# Designing a nanobody against ferrous iron transport protein A

The target is bacterial ferrous iron transport protein A.

Target sequence: MMTISLIKLHEGDEAKVESIAAGKDATKRLYEMGLNTKARISVLKNDFGPVLASVNGNKIAIGRGLAEKVMVQKTEKEEGNRDE

Starting nanobody, numbered sequentially rather than by an antibody scheme: EVQLVESGGGLVQAGGSLRLSCAASGFLFSDYLTTWYRQAPGKEREWVAAIEIVDITSYADSVKGRFTISRDNSKNTVYLQMNSLKPEDTAVYYCNVLRNAIGAPIEDYWGQGTQVTVSS

All structures and outcomes here are computed predictions, untested by experiment.

1. The first mutant combines Glu52Ser and Leu98Tyr. In the binder's CDR2 loop, Glu52 hydrogen-bonds to the backbone of target Gly63 and lies against target Leu66, while Leu98 in CDR3 rests on target Pro50. The interface after these substitutions is plausibly less stable. No reliable binding arrangement emerges. Serine may be too short to reach the backbone, or tyrosine too bulky for its site.

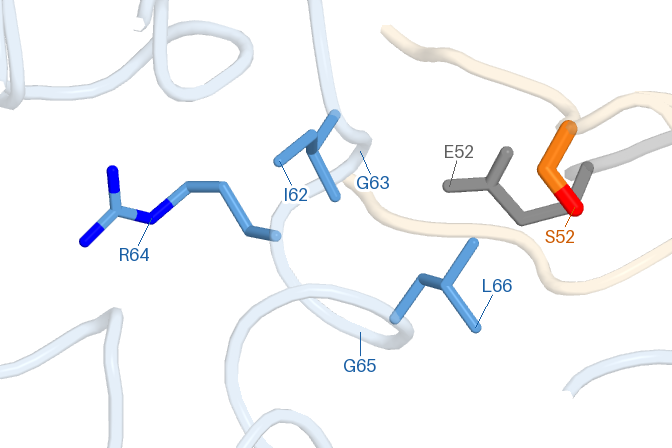
Glu52Ser near target Ile62, Gly63, Arg64, Gly65 and Leu66, with the old side chain gray, the new one orange and target residues blue. Dashes in these pictures mark polar contacts in a single prediction; the text counts only contacts that most of the models share.

2. Asn100Arg and Gly103Ala both alter CDR3, where Asn100 hydrogen-bonds to the backbone of target Ala61 and Gly103 grazes target Asn58. For this mutant, predicted affinity declines. Its placement is uncertain, but a long arginine may be unable to reproduce the compact amide's bond to the target strand.

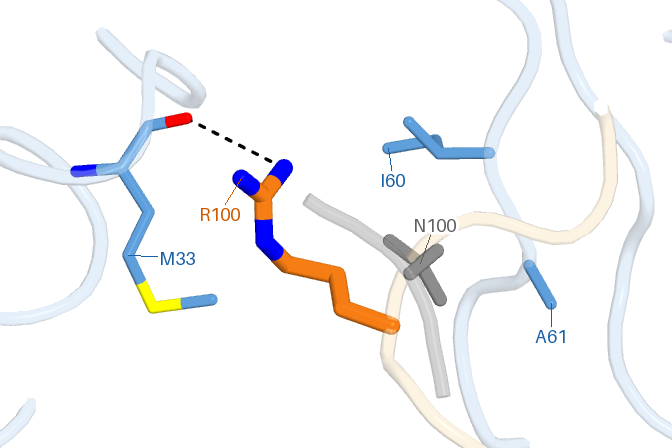
Asn100Arg beside target Met33, Ile60 and Ala61.

3. Val54Ile and Ser58Val change CDR2. Val54 sits against target Ala26 in a helix, and Ser58 brushes target Arg64 and Gly65. As far as binding goes, the pair is predicted to be detrimental. The new contacts cannot be assigned with confidence. Both substitutions add nonpolar bulk, which may crowd the loop.

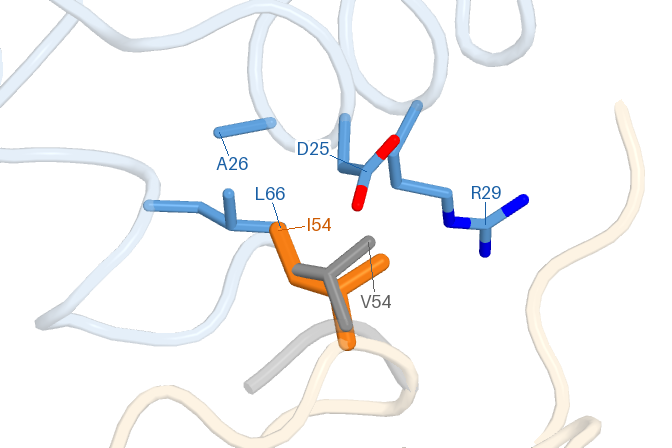
Val54Ile near target Asp25, Ala26, Arg29 and Leu66.

4. Glu52Val, on its own, replaces the glutamate that meets target Gly63 and Leu66. We would expect binding to be weaker than the running best's. The mutant finds no convincing orientation. Backbone NH groups at the start of a helix, such as the one following target Gly63, generally welcome a carboxylate, and valine's side chain offers them no acceptor.

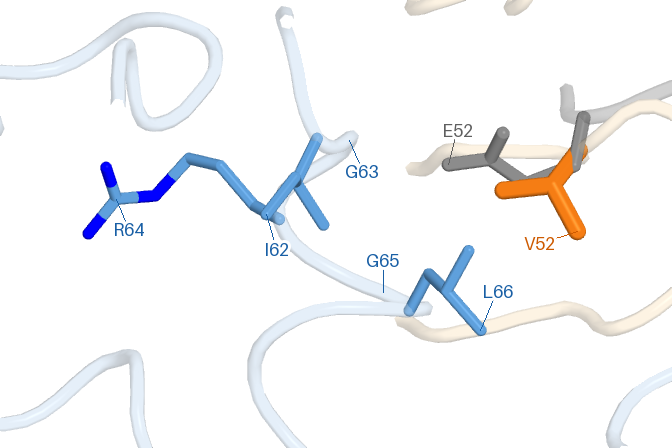
Glu52Val beside the target segment from Ile62 to Leu66.

5. Leu33Gln and Ile56His replace two aliphatic residues. Leu33 in CDR1 covers target Pro50 and Gly63, and Ile56 in CDR2 touches target Ala26, Gly65 and Lys69. Predicted binding deteriorates versus the running best. The complex is too uncertain to interpret, though more polar side chains may suit these packing sites poorly.

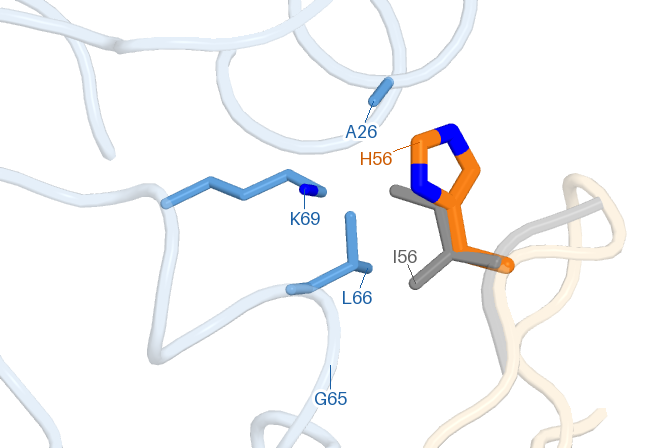
Ile56His, overlaid on the earlier design's pose, near target Ala26, Gly65, Leu66 and Lys69.

6. Asp55Gly in CDR2 and Ala101Arg in CDR3 replace residues with no lasting target contact. The mutant is likely a better binder, and it becomes the running best. Neither new residue engages the target steadily, but binder Leu98 gains contact with target Ala61 while binder Ile102 leaves target Met33. Altered loop shape or a more positive charge might help, although the contacts give no clear explanation.

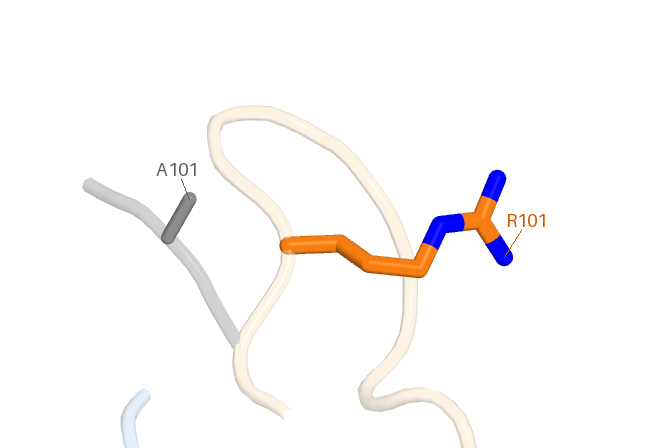
Ala101Arg, with no target residue near enough to draw.

7. Ile56Met and Ser58Met come next. In the running best, Ile56 lies on target Gly65, and Ser58 skims target Arg64 and Gly65. The resulting interface is plausibly far less stable. No dependable arrangement is found, perhaps because two long, flexible side chains fit badly so close to the target helix.

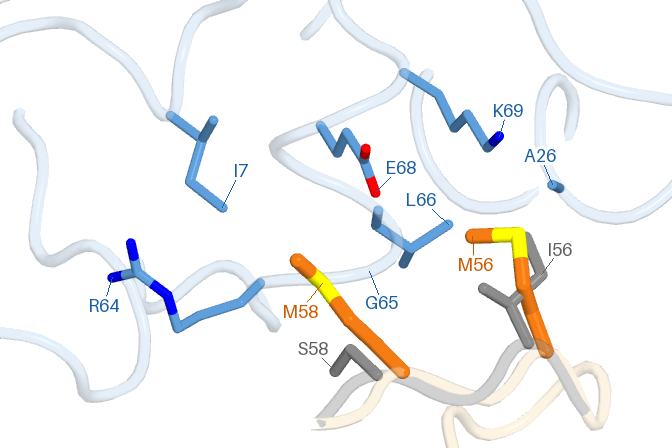
Ile56Met and Ser58Met near target Ala26, Arg64, Gly65, Glu68 and Lys69.

8. Glu52Ile replaces a side chain that now hydrogen-bonds to the backbone of target Gly65 and Leu66 and also touches target Gly63. Predicted affinity declines sharply. The binder cannot be placed reliably. As with valine, the likely lesson is that hydrocarbon cannot stand in for a carboxylate at the end of this helix.

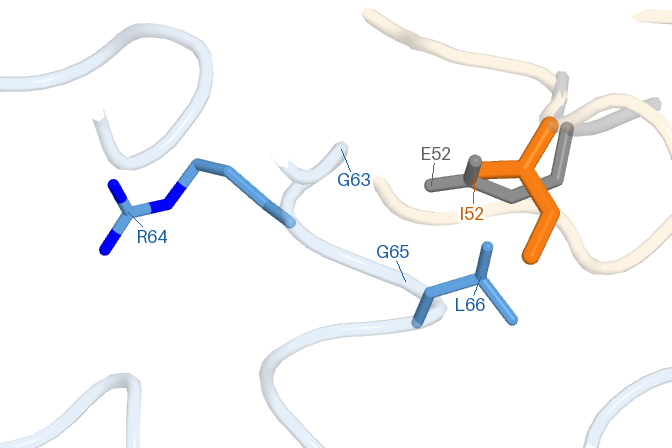
Glu52Ile, overlaid on the earlier design's pose, beside target Gly63, Arg64, Gly65 and Leu66.

9. Ile53Val removes one carbon from a CDR2 residue that only grazes target Arg29. For binding, the substitution is predicted to be beneficial, and it is carried forward. Val53 settles against target Arg29, and binder Ile106 gains contact with target Lys59. The smaller side chain may let the loop sit more snugly against the helix.

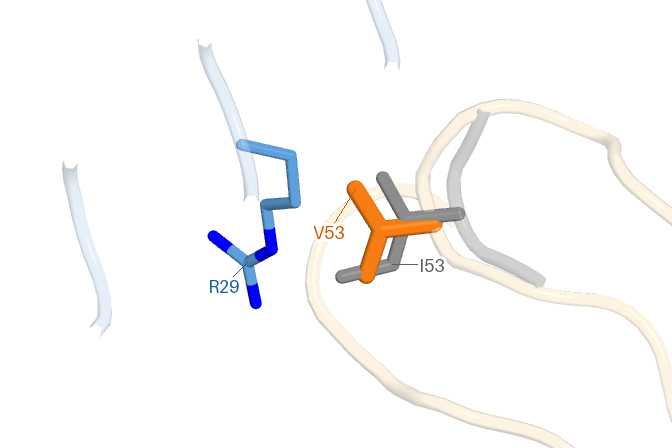
Ile53Val beside target Arg29.

10. Leu33Trp and Gly103Tyr introduce two aromatic residues. Leu33 rests on target Pro50 and Gly63, whereas Gly103 has no consistent partner. We would expect binding to be much weaker than the running best's. No trustworthy complex results. Tryptophan may overfill the leucine's space, or CDR3 may need glycine's flexibility.

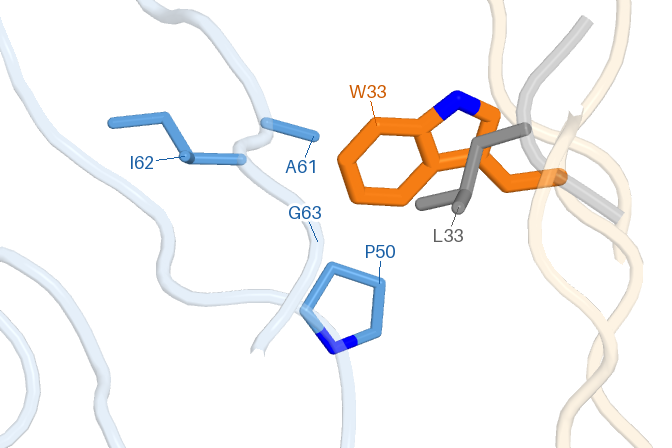
Leu33Trp near target Pro50, Ala61, Ile62 and Gly63.

11. Val53Phe enlarges the residue lying against target Arg29. Modelled binding deteriorates versus the running best. The ring keeps that contact and reaches target Leu66, while binder Ile56 and Asn100 pick up target Lys69 and Met33, respectively. However, binder Glu52 trades its backbone bonds to target Gly65 and Leu66 for one to Gly63. The extra packing seems not to repay that shift.

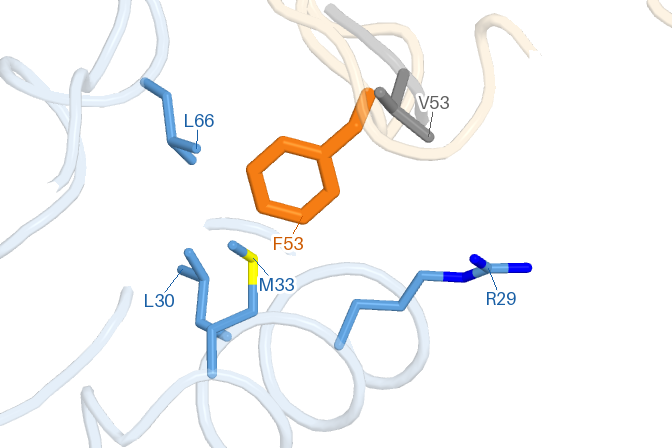
Val53Phe among target Arg29, Leu30, Met33 and Leu66.

12. Ser58Gly and Arg101Gly remove two side chains. Ser58 lightly touches target Arg64 and Gly65, and Arg101 has no steady contact. The interface is plausibly far less stable afterward. Gly58 loses touch with the target, and Gly101 just reaches target Lys59. Binder Asn100 gains target Arg29 and Met33, but framework Trp47 loses target Gly49, and Glu52 again shifts its bonding to target Gly63. The glycines may loosen the loops.

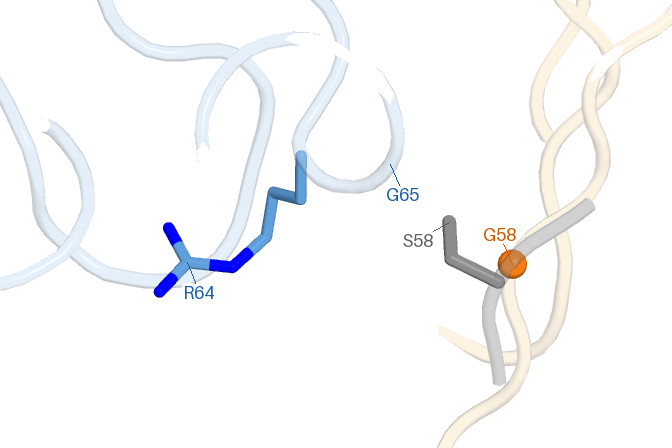
Ser58Gly near target Arg64 and Gly65.

13. Ala104Arg and Asp108Glu alter two CDR3 positions that make no sustained contact with the target. Predicted affinity improves, and both substitutions join the running best. The new residues form no steady contacts either, so the interface does not explain the gain. An indirect effect of charge or loop conformation is possible.

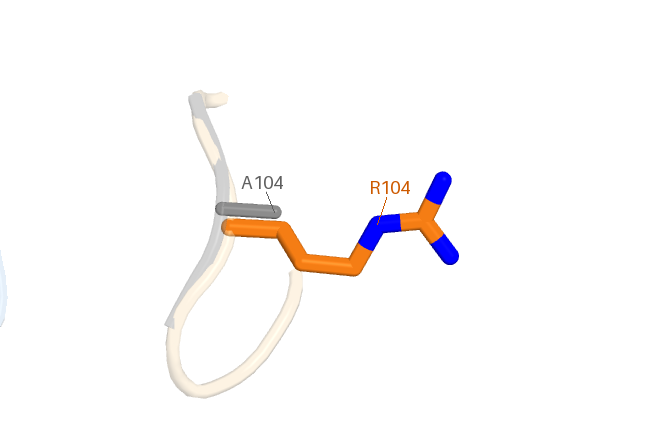
Ala104Arg, with no target residue close enough to show.

14. Glu52Ser is now paired with Ser58Gln. Glu52 bonds to the backbone of target Gly65 and Leu66, and Ser58 brushes target Arg64 and Gly65. The pair is predicted to be highly detrimental to binding. The binder's position is unresolved. Losing the carboxylate is a likely cause, though the larger glutamine may contribute.

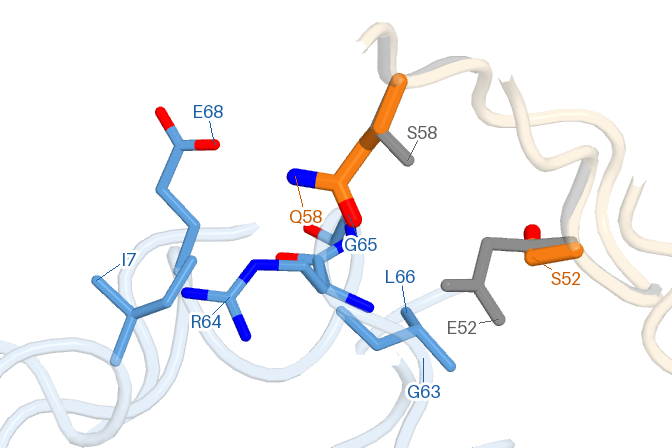
Glu52Ser and Ser58Gln, overlaid on the earlier design's pose, near target Gly63, Arg64, Gly65, Leu66 and Glu68.

15. Val54Glu and Leu98Phe change residues that lie, respectively, against target Asp25, Ala26 and Arg29 and against target Ala61. We would expect much weaker binding than the running best's. Yet Glu54 forms a salt bridge with target Arg29, and Phe98 spreads over target Pro50, Leu52 and Ala61. The cost may lie in binder Glu52 shifting its bonding to target Gly63, or in placing a negative charge beside target Asp25.

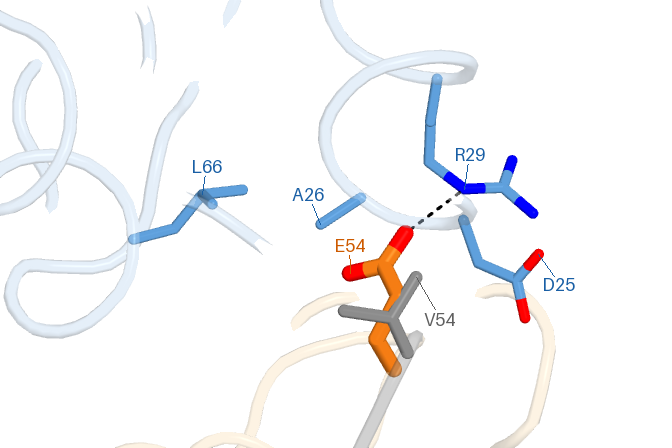
Val54Glu near target Asp25, Ala26, Arg29 and Leu66.

16. Val53Glu is combined with Ile106Leu. Val53 contacts target Arg29, and Ile106 in CDR3 lies on target Ile60 and Ala61. Computed binding deteriorates versus the running best. Glu53 makes a salt bridge with target Arg29, and Leu106 adds target Lys59, so the contacts alone do not account for the result. The ion pair may not repay the cost of stripping water from glutamate.

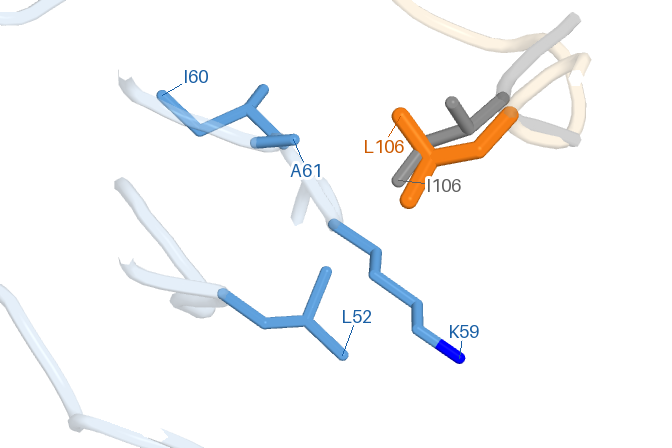
Ile106Leu beside target Leu52, Lys59, Ile60 and Ala61.

17. Val53Ile and Ser58Gly change the valine on target Arg29 and the serine skimming target Arg64 and Gly65. This is likely a far poorer binder than the running best. Ile53 only grazes target Arg29, and Gly58 only grazes target Gly65. Binder Val54 loses target Asp25, and Glu52 moves its bonding to target Gly63, suggesting that CDR2 sits less favorably.

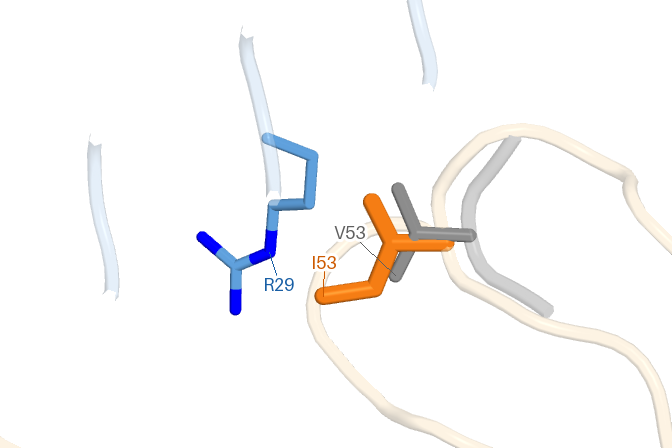
Val53Ile beside target Arg29.

18. Val54Ile and Ile56Tyr enlarge two CDR2 residues. Val54 meets target Asp25, Ala26 and Arg29, and Ile56 covers target Gly65. The interface is plausibly much less stable. Ile54 exchanges target Asp25 for Leu66, Tyr56 still touches only target Gly65, and binder Glu52 loses its bond to target Leu66. The added bulk may disturb the glutamate's fit.

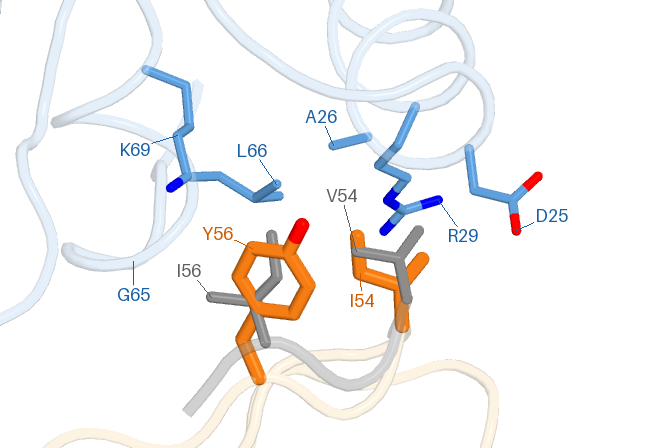
Val54Ile and Ile56Tyr near target Asp25, Ala26, Arg29, Gly65, Leu66 and Lys69.

The best design overall is mutant 13, which carries Ile53Val, Asp55Gly, Ala101Arg, Ala104Arg and Asp108Glu. It is predicted to bind far better than the starting nanobody, with moderate confidence in the modelled interface.

Final sequence: EVQLVESGGGLVQAGGSLRLSCAASGFLFSDYLTTWYRQAPGKEREWVAAIEVVGITSYADSVKGRFTISRDNSKNTVYLQMNSLKPEDTAVYYCNVLRNRIGRPIEEYWGQGTQVTVSS

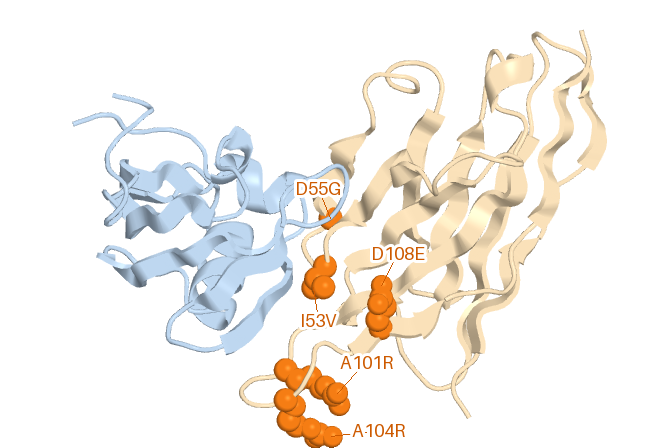
The final complex, with the target pale blue, the binder pale orange and side chains that differ from the start as orange spheres.

Against this target, the predictions most clearly favor glutamate at binder position 52, bonded to the backbone of target Gly65 and Leu66. Around it they favor modest aliphatic side chains: Val53 and Val54 on the helix bearing target Arg29, and Ile56 on target Gly65. At position 53, single substitutions place valine above both isoleucine and phenylalanine. Binder Leu33 and Trp47 cover the target loop from Phe48 to Pro50, while Leu98, Ile106 and the hydrogen-bonding Asn100 meet the strand around target Ala61. Trp47 is never varied, and the evidence for these other residues, as for Val54, Ile56 and Ser58, comes only from paired substitutions.

The predictions also favor the two pairs that put arginine into CDR3 at positions without steady target contact, although no single substitution can take the credit. They disfavor replacing Glu52, and they disfavor the mutants that add aromatic bulk, change Ser58 or offer target Arg29 a glutamate. Extra contacts, even salt bridges, appear to matter less than a close fit that preserves the backbone hydrogen bonds.